Q: What is the target?

A: A sulfhydryl oxidase from the virus family Iridoviridae, possibly just one domain of it.

Q: The target sequence is MSVYSFEPAGFGPRLWFVLHTAAAAAPTVLTPADRAAWLALLRNLHVLIPCKTCRTNYIKKIAHIDVDNWLRTRDDLFDLTVRIHNSVNGALGKPQFCPRAAAKLYGNGTARGVAVRRSR

The starting design, a two-helix minibinder, is NEEIEELEEEIESFKQIIEAEKEQLEYLKEPLKKPDVSKGLSKFIKIAIRFTKYQIKKAERALKEAKEEKKEAEEELKK

The two are predicted to dock like this:
């Protein structure tokens, strides 16, 4: 086995952890620069997916999502990352990640009404 | 009951997250067992293990809270 695991079980949870954490830490209202950066990231995220089947499924799913309409606020962005995650889960026959559980686990503000990390 | 159903969905997701993170933790421990692992890589893996353990603790707390909320909702429904 290589120094790093490239199998979905080894890499997937890390990819999703980083994606959801970053979305939850985004500004409440995204600037135009934030929107452009997030759009570019999400359209190219497949390069971080080592599983060929998973990568192909991701590309197909992102083509069906109107990503531009989901990048105004942190809450929309966070919800979009969960939607993308679940599209991949569905394609892999994995259970759905409950959006309410995701919001609670990552501290996204809508479910909790709390400004994340600024209160430290 | 809609509240109970929502809590059941949350509980299932937390259980699955905990299972996946524990599996990831075991993946991270394997490279540390090899005698040729570099010190730099070893430090990085140990940091990743710490984050993984932290995530498990958060998910376990959220699971406990959701189970308590569900129990309270079920008791209220019996009235």
């Amino acid at each position: 086995m290589s120094v790093y695991s490239f199998e979905p079980a080894g890499f997937g949870p890390r990819l999703w952890f980083v994606l959801h954490t970053a979305a939850a830490a985004a500004p409440t209202v995204l600037t135009p620069a934030d929107r452009a950066a997030w759009l570019a990231l999400l359209r190219n995220l497949h390069v971080l997916i080592p599983c060929k089947t998973c990568r192909t499924n991701y590309i197909k799913k992102i083509a069906h999502i109107d990503v531009d309409n989901w990048l105004r606020t942190r809450d929309d962005l966070f919800d979009l990352t969960v939607r993308i995650h679940n599209s991949v889960n569905g394609a892999l026959g994995k259970p759905q990640f409950c959006p309410r559980a995701a919001a609670k686990l990552y501290g996204n503000g809508t479910a909790r009404g709390v400004a994340v990390r600024r209160s430290r | 009951n809609e509240e109970i159903e929502e809590l059941e969905e949350e509980i299932e997701s937390f259980k699955q997250i905990i299972e996946a993170e524990k599996e990831q933790l075991e993946y991270l421990k394997e490279p540390l067992k090899k005698p040729d692992v570099s010190k730099g890589l070893s430090k990085f893996i140990k940091i990743a293990i710490r984050f993984t353990k932290y995530q498990i603790k958060k998910a376990e707390r959220a699971l406990k809270e959701a189970k308590e909320e569900k129990k309270e909702a079920e008791e209220e429904l019996k009235k």

Where is the site?

A: It spans the target's N-terminal region, around Pro13 and Phe17, and a loop and helix from Lys94 to Tyr106. All structures and binding outcomes here are computed, not measured. Each design is compared with the template, the best one so far.

Q: On the binder's first helix, Glu6 and Glu9 contact target Arg100, while second-helix Ile47 has no steady partner. Is E6L+E9Q+I47A likely to make the binder stickier?

A: No, likely less sticky, with no reliable pose. Removing two negative charges near an arginine may hurt, but the mutations are not tested separately here.

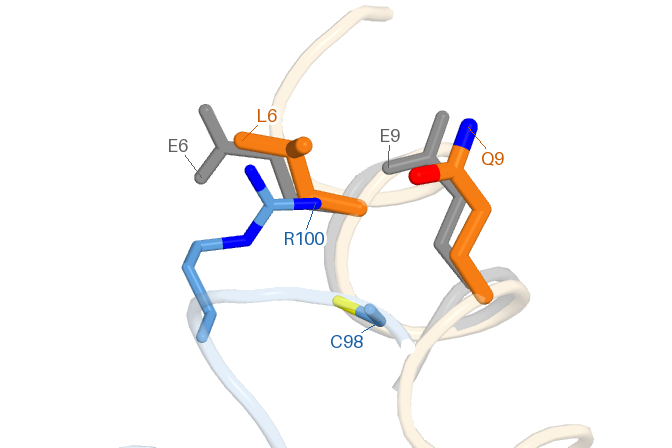
E6L and E9Q overlaid on the earlier pose near target Cys98 and Arg100, with old side chains gray, new ones orange and target residues blue. Only one of the repeated predictions is pictured each time, with dashes for its possible hydrogen bonds; the text goes by what most predictions agree on, which may be fewer bonds.

Q: Binder Glu9 forms a salt bridge with target Arg100, Gln16 rests on Pro95, and Leu41 on Val3 and Tyr4. E9V+Q16M+L41K: good idea or bad idea?

A: Bad idea; predicted binding drops, and the binder's placement is uncertain. Three contacts are disturbed at once, so the cause is unclear.

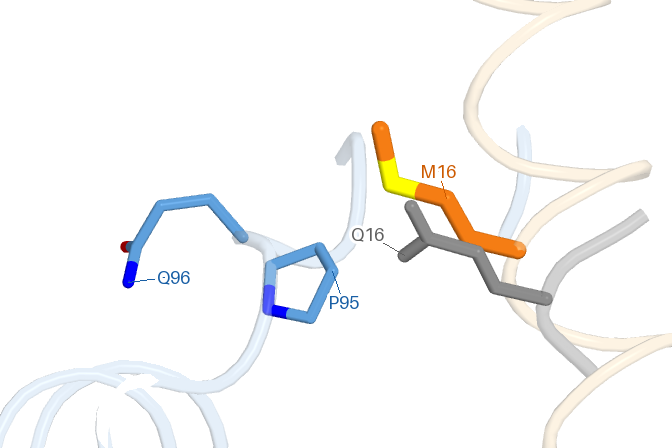
Q16M beside target Pro95 and Gln96.

Q: Binder Phe14 lies against target Ala101, and Glu69 grazes Lys104. True or false: F14L+E69D would boost affinity.

A: False; predicted affinity goes down, and no dependable complex emerges. Leucine may cover this patch less well than an aromatic ring.

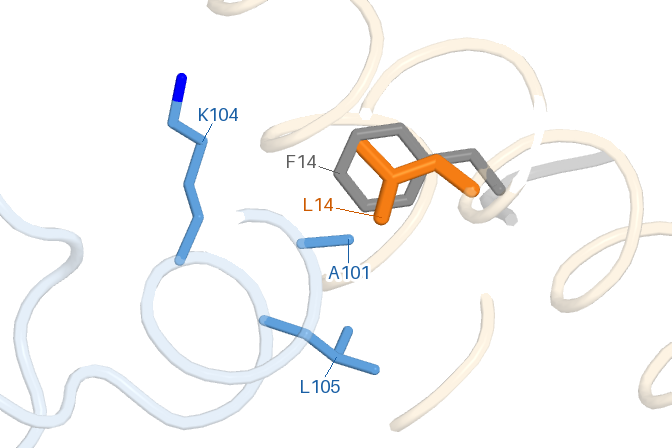
F14L near target Ala101, Lys104 and Leu105.

Q: Binder Glu6 leans on target Arg100 and makes a backbone hydrogen bond with it. Is E6I alone likely to be stickier?

A: No, likely less sticky, without a settled pose. This template may depend on that negative charge near the arginine.

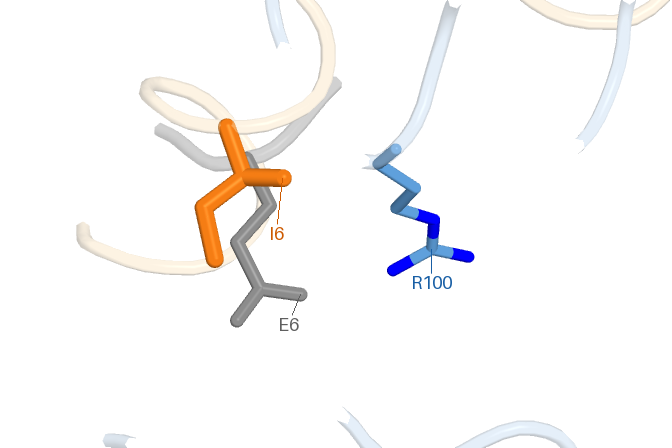
E6I beside target Arg100.

Q: Binder Gln16 touches target Pro95, Lys58 touches Leu105 and hydrogen-bonds to its backbone, and Glu69 grazes Lys104. Is Q16M+K58M+E69Y a good idea?

A: No; modelled binding drops, and the docking is unreliable. Methionine cannot supply lysine's hydrogen bond, which is one possible cause.

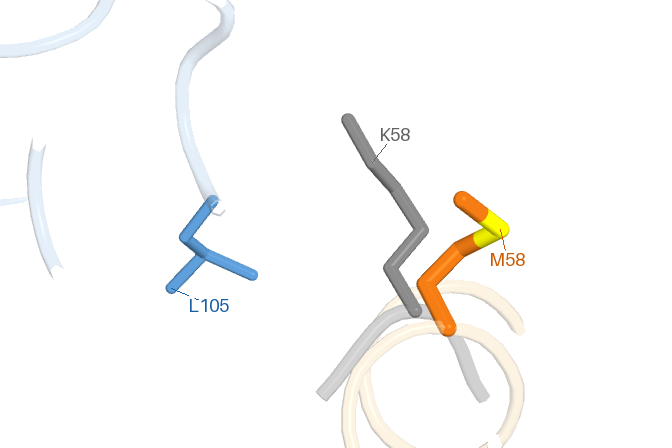
K58M overlaid on the earlier pose beside target Leu105.

Q: Thr52, on the binder's second helix, just reaches target Arg14. True or false: T52D would boost affinity.

A: True, predicted affinity goes up, and this becomes the template. Asp52 forms a salt bridge with Arg14, so matching that positive charge probably drives the gain. Other contacts adjust, with binder Gln24 now hydrogen-bonding to target Lys94.

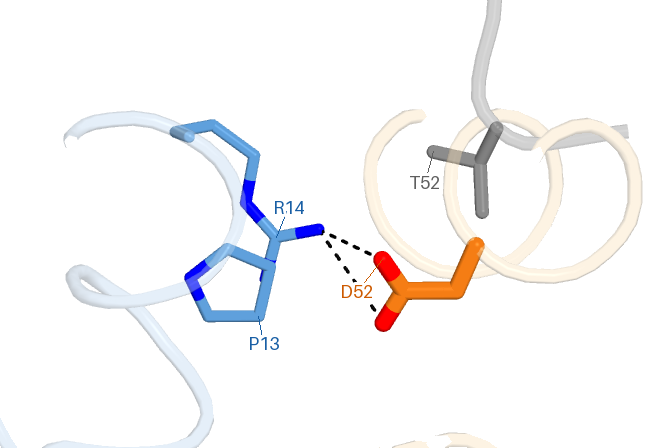
T52D near target Pro13 and Arg14.

Q: Is F14Y, at the binder ring resting on target Ala101, likely to be stickier?

A: No, likely far less sticky, with no trustworthy pose. Tyrosine adds only a hydroxyl, which suggests this spot lacks room or a partner for a polar tip.

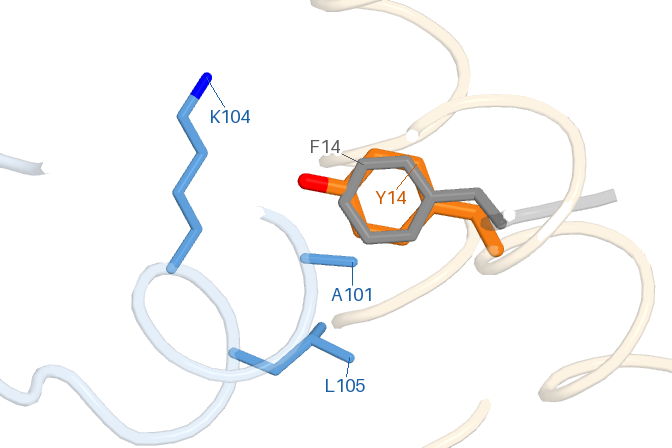
F14Y near target Ala101, Lys104 and Leu105.

Q: Binder Glu21 has no steady contact, Gln24 bonds to target Lys94, and Tyr27 sits on Ala9. E21H+Q24A+Y27V: good idea or bad idea?

A: Good idea; predicted affinity rises, making this the template. His21 brushes target Pro13, Ala24 skims Ala9, Gly10, Pro13 and Arg14, and Val27 meets Tyr4. The pose shifts, bringing binder Ser13 against target Phe97 and Phe14 against Lys104. Smaller side chains may let the helix settle better, though no single mutation can take credit.

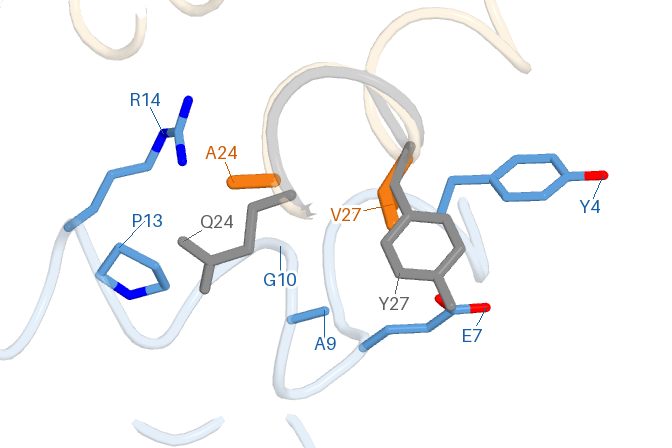
Q24A and Y27V, with the old binder overlaid on the new pose, near target Tyr4, Ala9, Pro13 and Arg14.

Q: Binder Ser13 touches target Phe97 and hydrogen-bonds to the Cys98 backbone. True or false: S13K would boost affinity.

A: False; predicted affinity falls sharply, and the pose is no longer secure. A long, charged lysine probably cannot fit where serine tucks against the target's main chain.

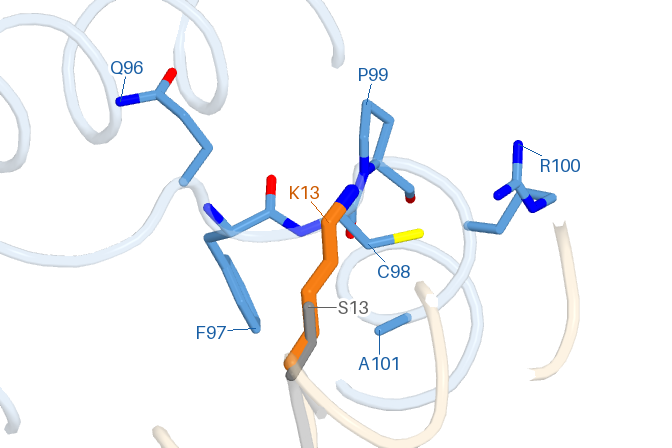
S13K overlaid on the earlier pose near target Phe97, Cys98 and Arg100.

Q: Binder Glu6 and Glu9 engage target Arg100, Glu9 also touches Cys98, and Ala20 skims Ala9 and Pro13. Is E6I+E9M+A20E likely to be stickier?

A: Yes, likely stickier, and it becomes the template. Ile6 lies along target Arg100, Met9 covers Cys98, and Glu20 gains a salt bridge with Lys94. Binder Glu3 now pairs with Arg100, perhaps replacing the lost charges. E6I lost ground alone on an earlier template, so its effect seems to depend on context.

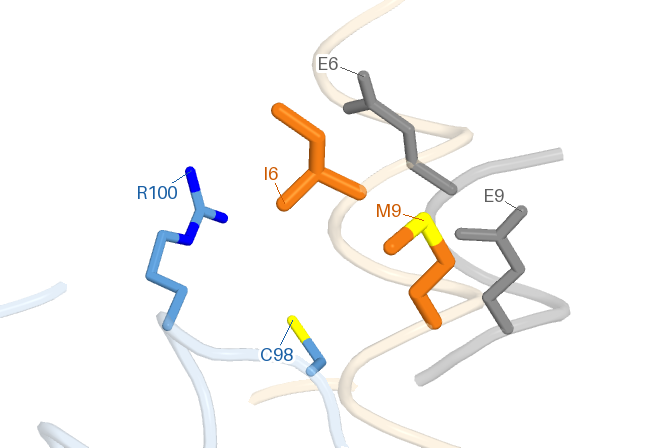
E6I and E9M near target Cys98 and Arg100.

Q: Binder Ile17 sits against target Phe97 and Leu105, while Lys78 has no steady contact. Is I17V+K78A a good idea or a bad one?

A: Neither, really. Predicted binding holds steady, and the template stays. Val17 keeps both contacts, so a slightly smaller hydrophobic group apparently suffices.

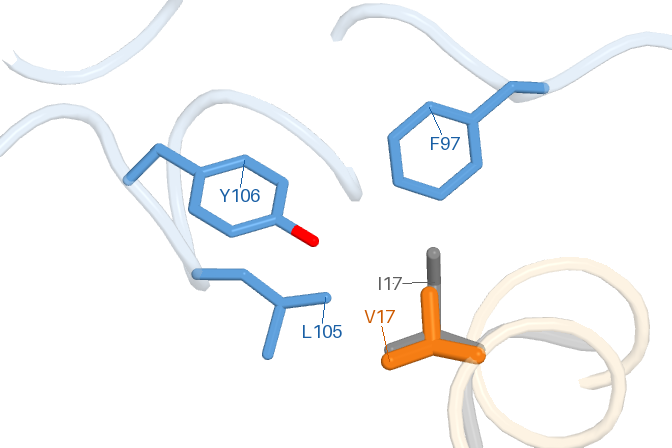
I17V near target Phe97, Leu105 and Tyr106.

Q: Binder Ile6 touches target Arg100, Pro31 has no steady partner, and Gln55 rests on Phe17. True or false: I6E+P31M+Q55W would boost affinity.

A: False; computed affinity goes down. Glu6 forms a salt bridge with Arg100, Met31 finds no partner, and Trp55 adds target Leu105 and Tyr106. However, binder Glu10 loses target Ala101, and Ala48 loses its backbone hydrogen bond with Arg14. The bulky tryptophan may disturb the fit.

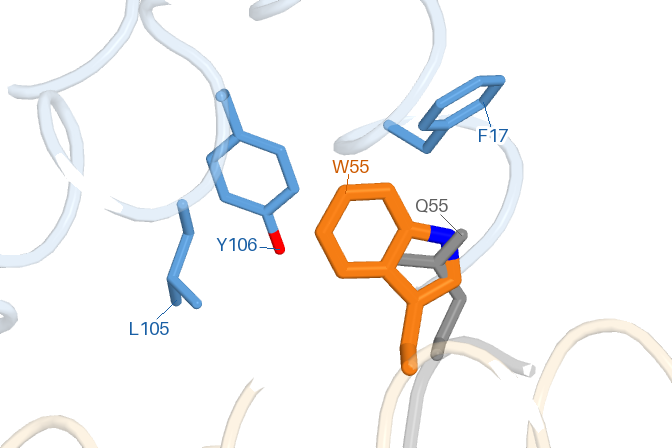
Q55W near target Phe17, Leu105 and Tyr106.

Q: Binder Glu20 pairs with target Lys94, Ile49 grazes Arg14, and Lys58 bonds to the Leu105 backbone. Is E20W+I49Q+K58M likely to be stickier?

A: No, likely less sticky. Trp20 reaches target Gly12, Pro13, Trp16 and His85, but Gln49 has no steady contact and Met58 only brushes Leu105. The new packing apparently cannot repay a lost salt bridge and hydrogen bond.

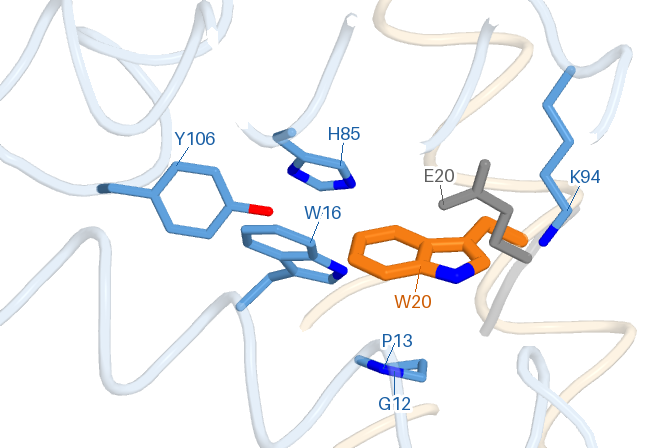
E20W near target Pro13, Trp16, His85 and Lys94.

Q: Binder Glu20 pairs with target Lys94, while His21 and Leu28 lightly touch Pro13 and Arg14, respectively. E20K+H21K+L28M: good idea or bad idea?

A: Bad idea; predicted binding drops steeply, leaving no convincing pose. Two new lysines near target Lys94 and Arg14 plausibly introduce repulsion.

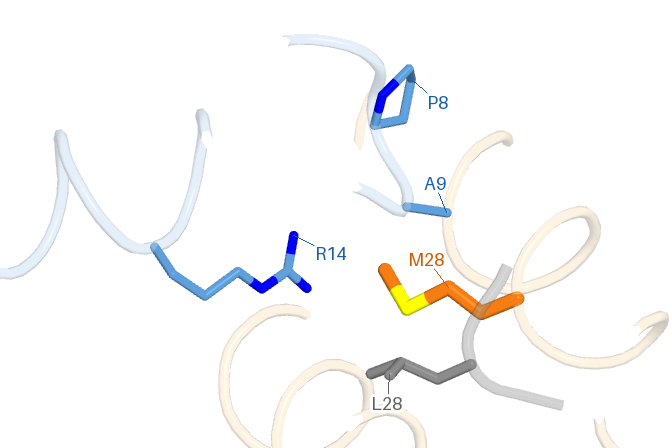
L28M near target Pro8, Ala9 and Arg14.

Q: Binder His21 brushes target Pro13, Phe51 covers Arg14 and Phe17, and Gln55 touches Phe17. True or false: H21Y+F51V+Q55M would boost affinity.

A: False; predicted affinity stays about level, so the template stands. Tyr21 rests on target Pro13 and hydrogen-bonds to Tyr106, and Met55 adds Leu105 and Tyr106, but Val51 loses Arg14. The gains and the loss may cancel.

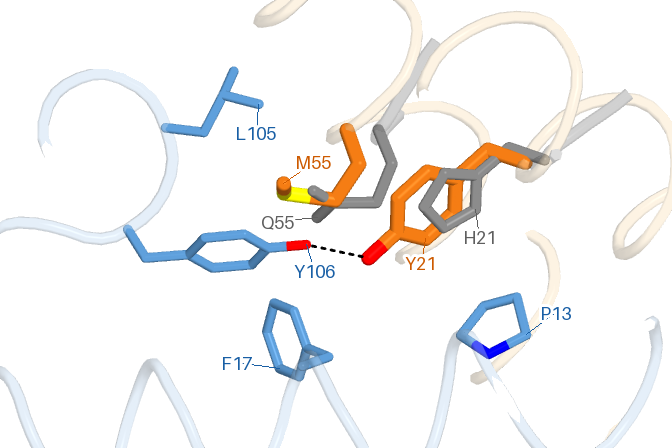
Q55M and H21Y near target Pro13, Phe17, Leu105 and Tyr106.

Q: Binder Glu12 has no steady contact, and Glu69 grazes target Lys104. Is E12V+E69D likely to be stickier?

A: Yes, likely stickier, and this is the new template. Val12 settles on target Pro95, while Asp69 has no lasting partner. Hydrophobic contact with the proline ring is the likelier explanation, though it is not isolated.

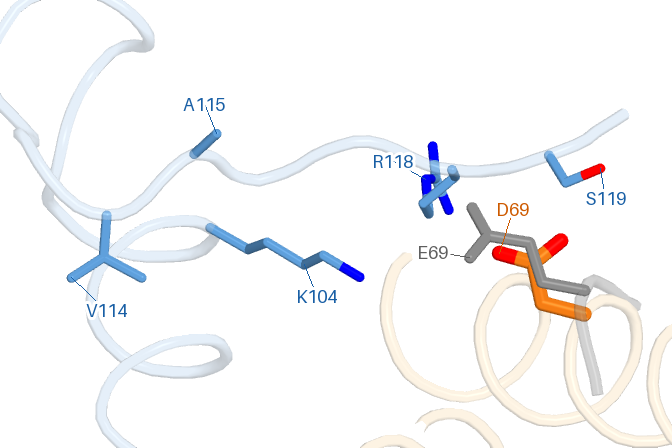
E69D with target Lys104, Val114, Ala115, Arg118 and Ser119.

Q: Binder Phe14 spans target Ala101, Lys104 and Leu105, and Ala48 makes a backbone hydrogen bond with Arg14. Is F14T+A48M a good idea?

A: No; modelled binding drops heavily. Thr14 scarcely reaches Ala101. Met48 keeps the bond and adds packing on Arg14, and binder Glu65 pairs with target Lys104, but losing the ring probably outweighs both.

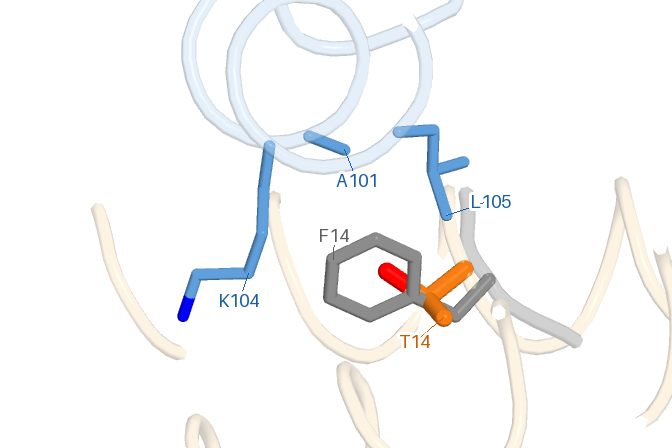
F14T near target Ala101, Lys104 and Leu105.

Q: Binder Glu20 pairs with target Lys94, Phe51 covers Arg14 and Phe17, and Asp69 has no steady contact. True or false: E20F+F51L+D69E would boost affinity.

A: False; predicted affinity goes far down. Leu51 keeps both partners, Glu69 grazes target Lys104, and Phe20 trades its salt bridge for contact with Gly12, Pro13 and Trp16. That trade is the main suspect, since every design replacing Glu20 fares worse.

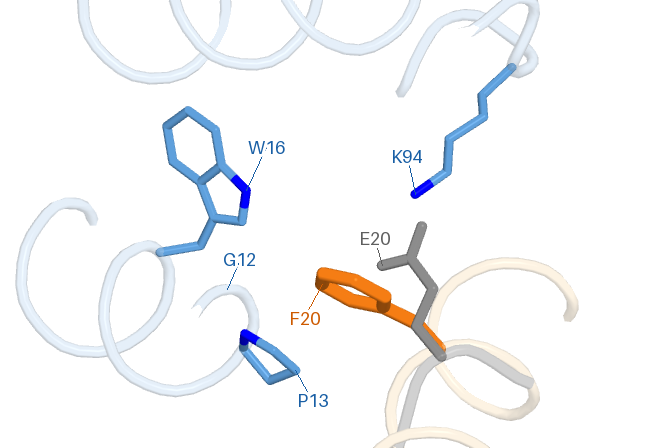
E20F near target Gly12, Pro13, Trp16 and Lys94.

Q: Which design is best overall?

A: The one carrying T52D, E21H+Q24A+Y27V, E6I+E9M+A20E and E12V+E69D. It is predicted to bind far better than the start, with a confidently modelled interface.

Its sequence is NEEIEILEMEIVSFKQIIEEHKEALEVLKEPLKKPDVSKGLSKFIKIAIRFDKYQIKKAERALKEAKEDKKEAEEELKK

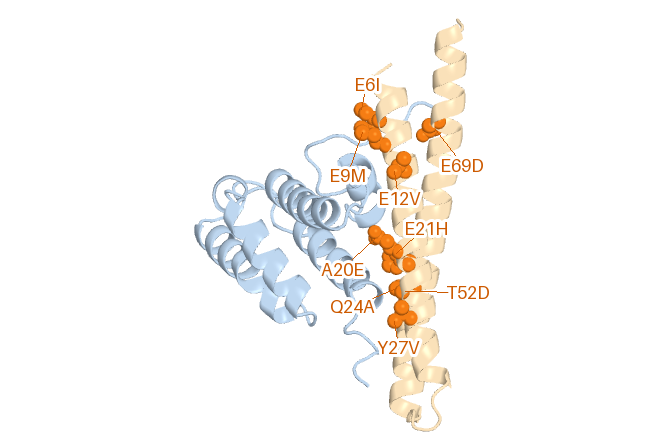
The final complex, with the target pale blue, the binder pale orange and side chains that differ from the start as orange spheres.

Q: What does this target want from a binder?

A: The predictions favor acidic side chains facing its positive charges: binder Asp52 for target Arg14, Glu20 for Lys94, Glu3 and Glu10 for Arg100, and Glu10 again for Lys104. Of the favored mutations, only T52D is tested alone.

They also favor closely fitted hydrophobic groups: binder Phe14 over target Ala101, Lys104 and Leu105, isoleucine or valine at 17 against Phe97 and Leu105, Val12 on Pro95, and Phe51 on Arg14 and Phe17. Binder Ile6 and Met9 are accepted with Glu3 and Glu20 forming salt bridges, and smaller residues at 24 and 27 accompany a better pose. Binder Ser13 and Lys58 supply hydrogen bonds to the target backbone at Cys98 and Leu105.

The predictions argue against replacing binder Phe14, even with tyrosine, putting lysine at 13 or 20, or trading the Glu20 salt bridge for aromatic bulk.